The binder, a nanobody, covered a mostly helical surface with small alanines set among polar and charged side chains, and a loop at one edge. The target was an unannotated protein, or possibly one domain of it, from an unclassified Lentimonas. Both the structures and the binding effects here came from prediction, not measurement.

Target sequence: MSSASTYKTTTAPHRRSTPKPKEFTPTAANIQALREALSLSKAAFAREVGVSPASINNWEKKTGTLNIHPDSLKKLKRLYESKEQ

Starting nanobody, numbered sequentially rather than by an antibody scheme: QVKLEESGGGSVQAGGSLRLSCAASGHIFSDGSMGWFRQVPGKEREGVARIHLSLGLTWYADSVRDRFTISQDNAKNTVYLQMNSLKLEDTAIYYCTLSRGGSSGSEDKVDVWGQGTQVTVSS

The two are predicted to dock like this:
Amino acid sequence: MSSASTYKTTTAPHRRSTPKPKEFTPTAANIQALREALSLSKAAFAREVGVSPASINNWEKKTGTLNIHPDSLKKLKRLYESKEQ
Amino acid sequence: QVKLEESGGGSVQAGGSLRLSCAASGHIFSDGSMGWFRQVPGKEREGVARIHLSLGLTWYADSVRDRFTISQDNAKNTVYLQMNSLKLEDTAIYYCTLSRGGSSGSEDKVDVWGQGTQVTVSS
């Protein structure tokens, strides 16, 4: 199978992808940056993510990657992707 | 150790534009932000704009929204503040900042400050 000429798909599919967004990692700084970029209060942001405002307060005070319920993380990622517009 | 070096300040007539630049050296924060505060002598520093270095998320103070744009070079170590439709009230010393926490209103969360560059808007 030494068919260098029929070898393929190294021709990258033309994903004229939008600039590749960085993966959203749920850290305090990233969550705060997202909330601020959306111009949302903590209460409004909590509603969009499906958590209490107290959860937003706690998240923004912690260090490292947060342990966030998968449903909430999915909503955070969707909110981040919506800013990609 | 991180150093920030601002450039692009100066004098401009009201309604005009300026572009500030800030180059960072010696730093890597995966969730850090760079941005700008400004200070009128005798008053508190206030946040102007910030950009999250890895996510590209931006924040602006209400007083500059729609007139100022923060962006970063593909190199990620340089940010720019494009200031359009400048007003007399924009006259201040502008400080480039770097922070891990990204708080819009809290200078206490800034980890590194630049030396400041003067922007003077005249009529």
């Amino acid at each position: 199978m030494s068919s260098a000429s029929t070898y393929k798909t190294t021709t990258a599919p033309h994903r004229r992808s939008t600039p590749k967004p960085k993966e959203f990692t749920p850290t305090a700084a990233n969550i705060q940056a997202l909330r601020e970029a959306l111009s949302l209060s903590k209460a409004a942001f909590a509603r969009e993510v499906g958590v209490s405002p107290a959860s937003i307060n706690n998240w923004e005070k912690k260090t490292g990657t947060l342990n966030i319920h998968p449903d909430s993380l999915k909503k955070l990622k969707r909110l981040y992707e919506s800013k990609e517009q | 150790q991180v150093k920030l070096e601002e450039s692009g300040g100066g004098s401009v007539q009201a309604g005009g534009s300026l572009r500030l630049s800030c180059a960072a050296s010696g730093h890597i924060f995966s969730d850090g932000s760079m941005g700008w505060f400004r200070q009128v002598p005798g008053k508190e520093r206030e946040g102007v704009a910030r950009i999250h270095l890895s996510l590209g998320l931006t924040w602006y103070a209400d007083s500059v929204r729609d007139r100022f744009t923060i962006s970063q070079d593909n190199a990620k170590n340089t940010v720019y503040l494009q200031m359009n439709s400048l007003k007399l009230e924009d006259t201040a010393i502008y400080y480039c900042t770097l922070s891990r926490g990204g708080s819009s209103g809290s200078e206490d969360k800034v980890d590194v400050w630049g030396q400041g560059t003067q922007v003077t808007v005249s009529s």

Each mutant was made from, and compared with, the best design so far, called the parent. All mutations were in the nanobody.

The first mutant combined H52M and S54L in CDR2. His52 had hydrogen-bonded to target Asn30 and rested against Ala33, while Ser54 only grazed target Lys22. The calculation strongly disfavored the pair and gave no reliable complex. Losing the histidine's ring and hydrogen bond may have mattered, but either mutation could have been responsible.

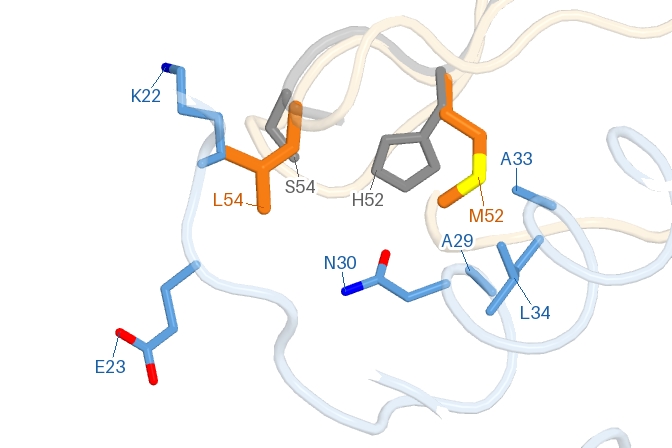
H52M and S54L overlaid on the parent's pose near target Lys22, Asn30 and Ala33, with old side chains gray, new ones orange and target residues blue. The close-ups each come from a single predicted structure, whose polar contacts are dashed; the discussion ignores those that don't recur across predictions.

S54P came together with S104L in CDR3. Ser54 had brushed target Lys22, and Ser104 had made a backbone hydrogen bond with target Glu36. This was a far better predicted binder and became the parent. Leu104 kept that bond and lay against target Ala33, Glu36 and Ala37, while Pro54 only skimmed Lys22 and Asn30. The pose shifted: binder His52 reached target Ala29, Gly105 gained a backbone hydrogen bond with Glu36, and Trp59 drew away from Glu36. Leucine plausibly suited the alanine patch, though this mutant could not separate the two mutations.

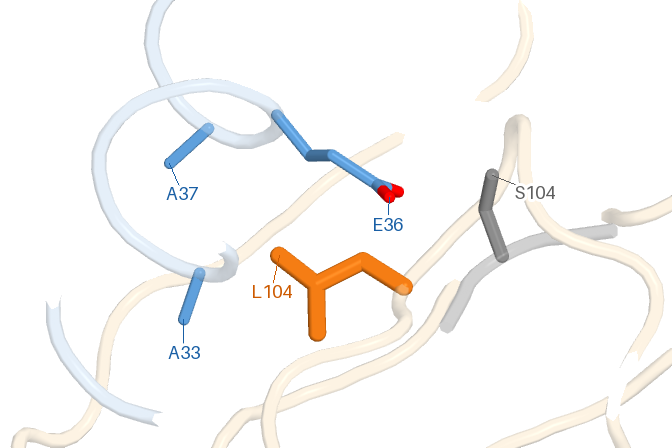
S104L beside target Ala33, Glu36 and Ala37.

D31N in CDR1 was paired with G102E in CDR3. Asp31 had lightly touched target Ala29, and Gly102 had shared a backbone-to-backbone hydrogen bond with target Ala33. The result was a much poorer predicted binder. In a shifted pose, Asn31 had no lasting contact and Glu102 merely grazed Ala29 and Gln32. Binder Arg50 formed a salt bridge with target Glu36, but Leu104 left Glu36 and Ala37 for Gln32. Glutamate may have been too bulky for the glycine's close approach, although its effect was not isolated.

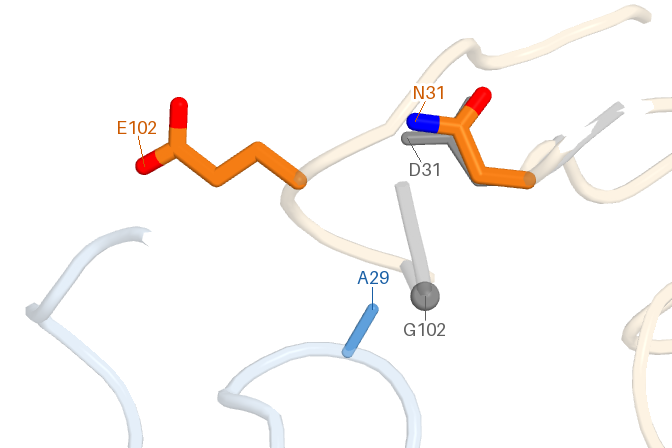
G102E and D31N near target Ala29, with the parent overlaid on the new pose.

H52N replaced the histidine that now lay against target Ala29 and Ala33 and hydrogen-bonded to Asn30. The calculation disfavored it. Asparagine preserved the Asn30 bond and the Ala33 contact but missed Ala29, and binder Gly105 lost its bond with target Glu36. Hydrogen bonding apparently could not stand in for the ring's surface.

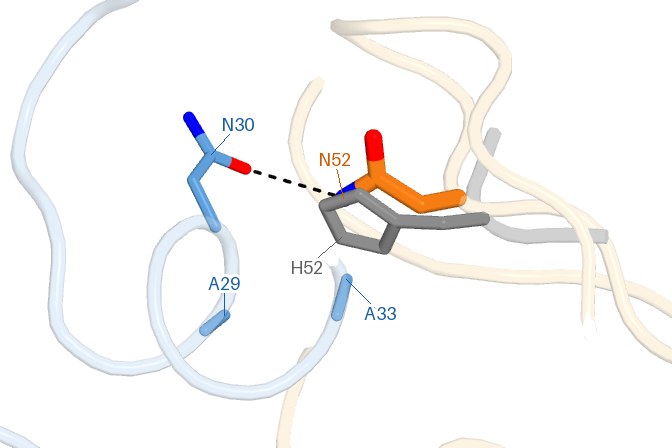
H52N beside target Ala29, Asn30 and Ala33.

L57R changed a CDR2 leucine nestled among target Ala33, Leu34, Ala37, Tyr80 and Lys83. Predicted binding was far poorer, and the nanobody could not be placed with confidence. A long, charged side chain probably fitted badly in this largely nonpolar site, especially beside a lysine.

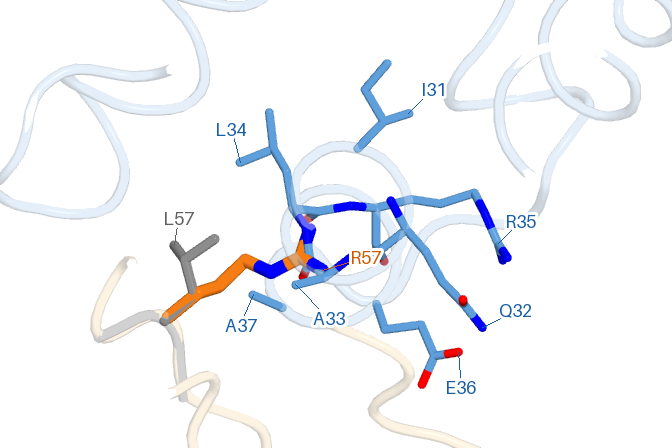
L57R overlaid on the parent's pose near target Ala33, Leu34 and Ala37.

H52Q put glutamine where histidine met target Ala29, Asn30 and Ala33. It was heavily disfavored by the calculation, with no dependable pose. Glutamine can hydrogen-bond, but its flexible chain may have been a poor substitute for a flat, rigid ring.

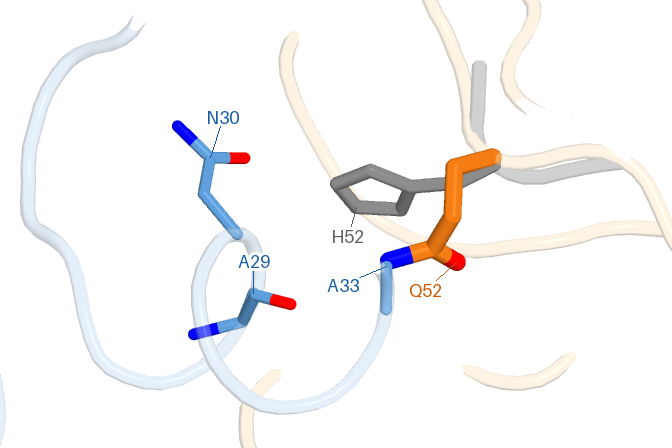
H52Q overlaid on the parent's pose near target Ala29, Asn30 and Ala33.

D31Y and L57Q altered the aspartate that grazed target Ala29 and the leucine seated between target Leu34, Tyr80 and their neighbors. Together they made a much poorer predicted binder with no trustworthy placement. A polar amide in the leucine's site would fit the arginine result, but the bulky Tyr31 could also have contributed.

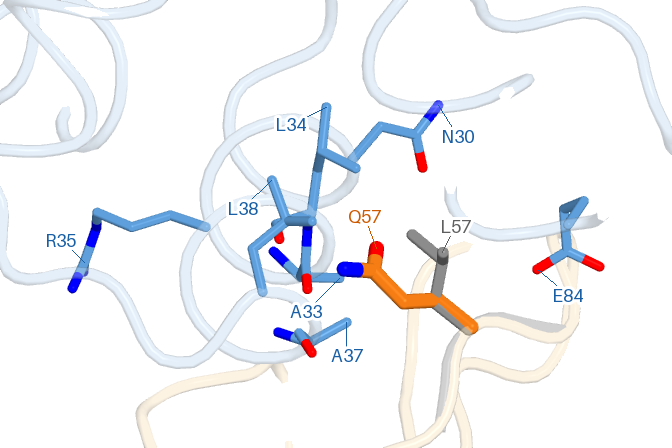
L57Q overlaid on the parent's pose near target Ala33, Leu34 and Ala37.

D108E lengthened a CDR3 aspartate that had no persistent target contact. Predicted binding stayed about the same, so the parent was retained. The glutamate also stayed clear of the target, which probably explained the indifference.

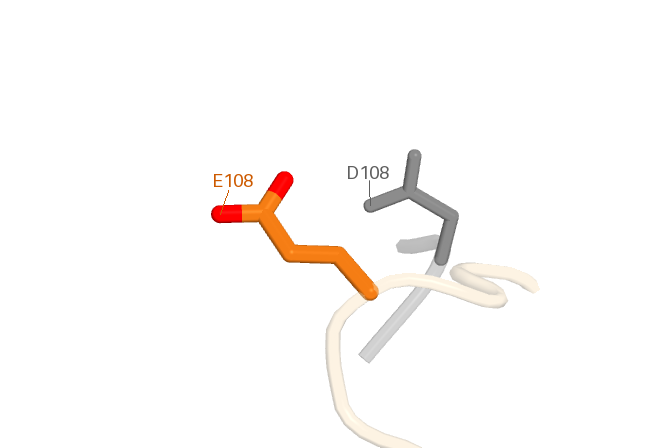
D108E, with no target residue near enough to draw.

L55R replaced a CDR2 leucine that leaned on target Phe24, Asn30 and Tyr80 and made a backbone hydrogen bond with Tyr80. The calculation strongly disfavored this mutant and settled on no credible complex. The aromatic patch likely needed a compact hydrophobic partner instead of a long, charged one.

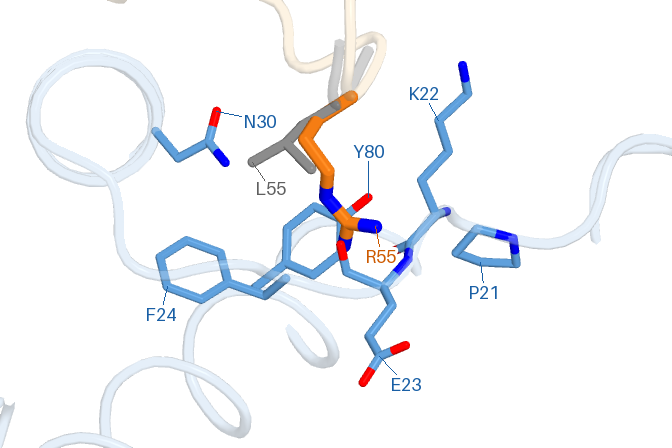
L55R overlaid on the parent's pose near target Phe24, Asn30 and Tyr80.

T58S removed a methyl group from a CDR2 threonine in faint contact with target Ala37 and Lys83. It was neither favored nor disfavored, and was not kept. Serine made the same light contacts, suggesting that the methyl did little.

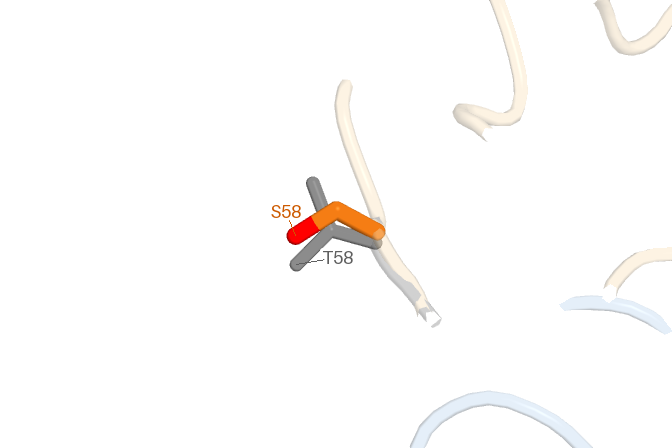
T58S, with no target residue within drawing distance.

L55I changed the branching of the leucine against target Phe24, Asn30 and Tyr80. Predicted binding was essentially unchanged, and the parent kept leucine. Isoleucine reproduced the contacts, including the backbone bond, and binder His52 added packing against target Asn30. Hydrophobic bulk seemed to matter more here than exact shape.

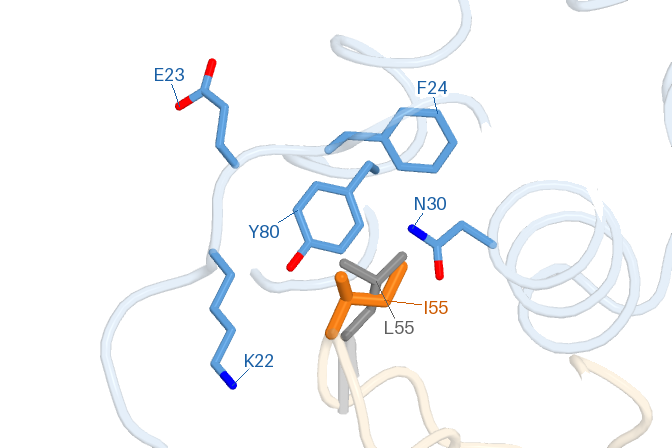
L55I beside target Phe24, Asn30 and Tyr80.

L104S restored serine where leucine covered target Ala33, Glu36 and Ala37, leaving Pro54 in place. This was a poorer predicted binder. Serine only brushed target Gln32 and Glu36, and binder Gly105 lost its bond with Glu36, while the Arg50 salt bridge appeared without compensating. This reversion showed that Leu104 contributed to the earlier gain, probably through nonpolar packing.

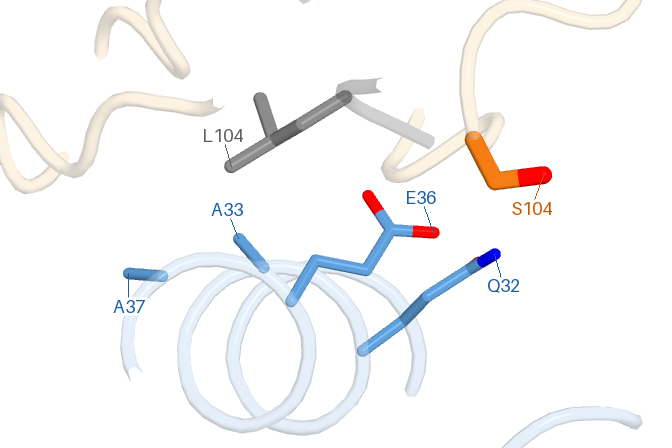
L104S near target Gln32, Ala33, Glu36 and Ala37.

G102D, on its own, changed the glycine whose backbone bonded to that of target Ala33. It proved a far poorer predicted binder, with no reliable pose. Aspartate may have crowded the helix and brought negative charge too near target Glu36.

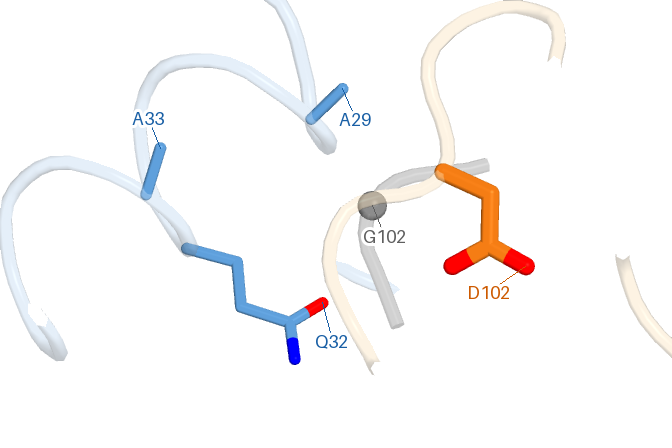
G102D near target Ala29, Gln32 and Ala33.

G102S placed a small, neutral side chain on the same glycine beside target Ala33. The calculation disfavored it. Serine touched target Gln32 and Ala33, made a backbone hydrogen bond with Gln32 and hydrogen-bonded to Glu36. However, the backbone bond to Ala33 was gone, binder Leu104 lost target Ala37, and Gly105 lost its Glu36 bond. Even a small side chain seemed to unseat the loop, despite making contacts of its own.

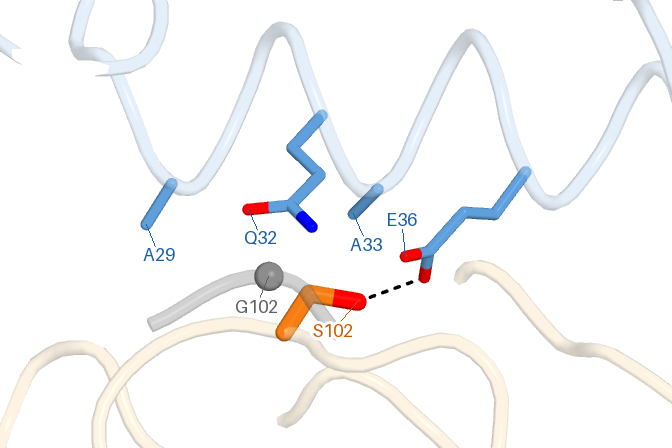
G102S among target Ala29, Gln32, Ala33 and Glu36.

H52Y enlarged the ring that rested on target Ala29 and Ala33 and bonded to Asn30. It was favored by the calculation and became the parent. Tyrosine lay across all these residues and hydrogen-bonded to both the side chain and backbone of Asn30, although binder Leu55 lost its backbone bond with target Tyr80. Given the earlier substitutions, the site appeared to suit an aromatic ring carrying a polar group.

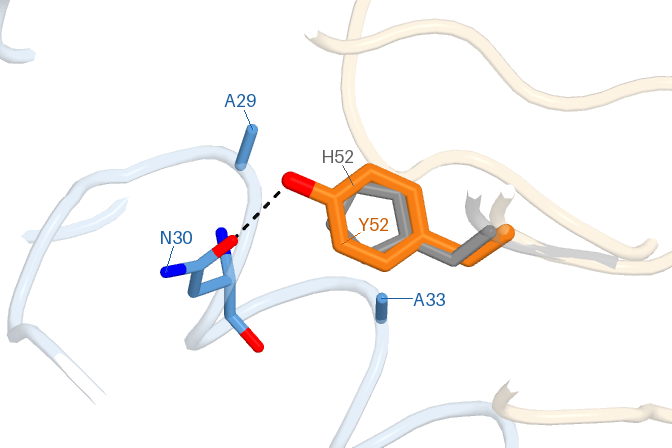
H52Y beside target Ala29, Asn30 and Ala33.

W59H shrank a CDR2 tryptophan that by now only skimmed target Glu36 and Ser39. The mutant was a much poorer predicted binder, without a convincing pose. Such light contacts did not explain the loss; the tryptophan may have supported the nanobody's own loops.

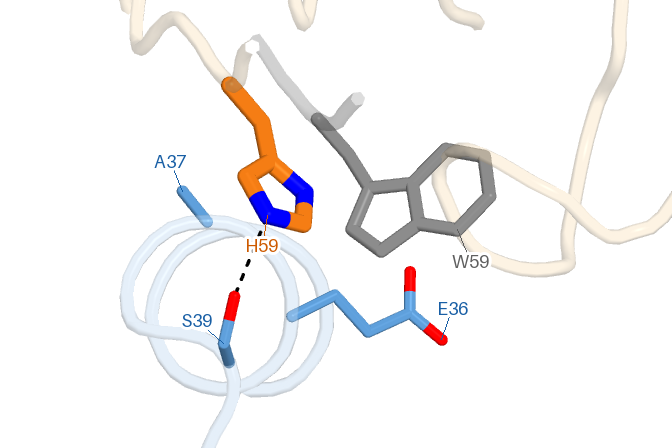
W59H near target Glu36, Ala37 and Ser39.

G101K added a long, positive side chain to a CDR3 glycine that grazed target Ala29. The calculation disfavored the change. Lysine only brushed target Ala29 and Gln32, so the contacts offered little explanation, though the loop may have needed glycine's backbone freedom.

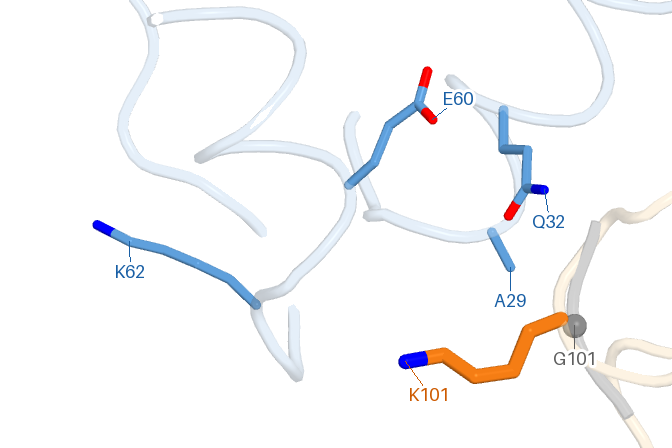
G101K with target Ala29, Gln32, Glu60 and Lys62.

G105L changed the CDR3 glycine that made a backbone hydrogen bond with target Glu36. This gave a better predicted binder, which was carried forward. Leucine kept the bond and also lay against Glu36, perhaps covering the nonpolar stem of its side chain. In CDR2, Leu55 regained its backbone bond with target Tyr80, and Thr58 gained one with target Lys83.

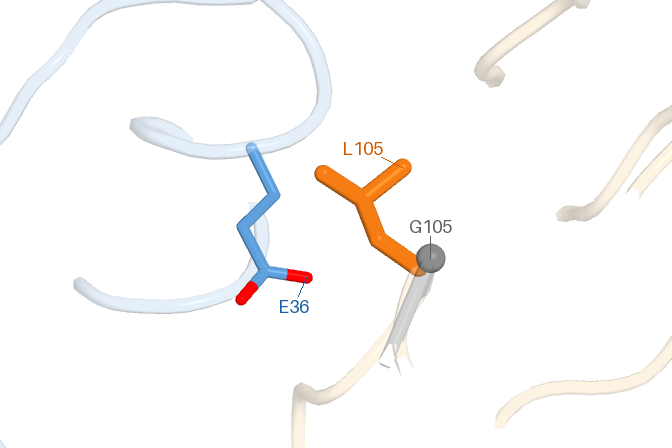
G105L beside target Glu36.

L105V shortened that leucine, which both touched and bonded to target Glu36. The calculation rated it about level with the parent, which was retained. Valine kept both interactions, though binder Thr58 lost its bond with target Lys83. A smaller hydrophobic side chain apparently sufficed.

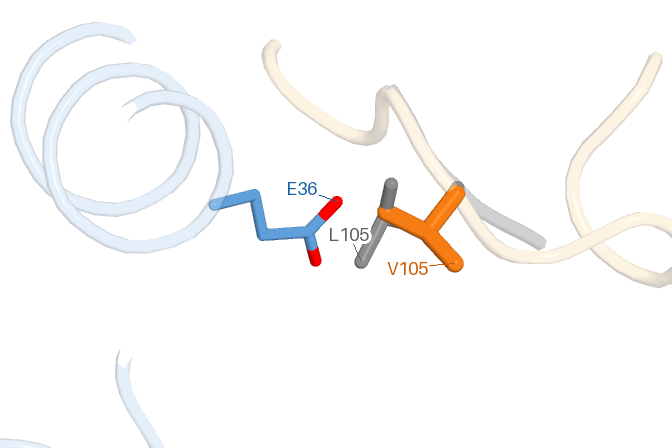
L105V beside target Glu36.

The best design overall carried H52Y, S54P, S104L and G105L. It was a far better predicted binder than the start, with a confidently modelled interface.

Final sequence: QVKLEESGGGSVQAGGSLRLSCAASGHIFSDGSMGWFRQVPGKEREGVARIYLPLGLTWYADSVRDRFTISQDNAKNTVYLQMNSLKLEDTAIYYCTLSRGGSLLSEDKVDVWGQGTQVTVSS

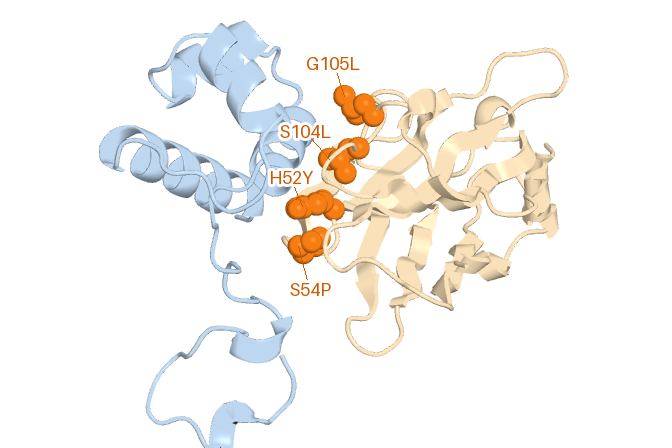
The whole final complex, with the target pale blue, the binder pale orange and side chains that differ from the start as orange spheres.

For this target, the predictions favored nonpolar cover of the helix running through Ala29 to Ala37, anchored by hydrogen bonds. In CDR2, that meant tyrosine at 52 against target Asn30 and the nearby alanines, leucine or isoleucine at 55 against target Phe24 and Tyr80, and leucine at 57 in the site around target Leu34. In CDR3, it meant glycine at 102, leucine at 104, and leucine or valine at 105, the latter positions making backbone hydrogen bonds with target Glu36. Pro54 was carried along but never tested alone, and conservative changes at 58 and 108 made little difference.

The predictions argued against arginine at 55 or 57, amides in place of the ring at 52, serine at 104 and the side chains tried at 102. They also favored keeping binder Trp59 and Gly101, even though both hardly contacted the target.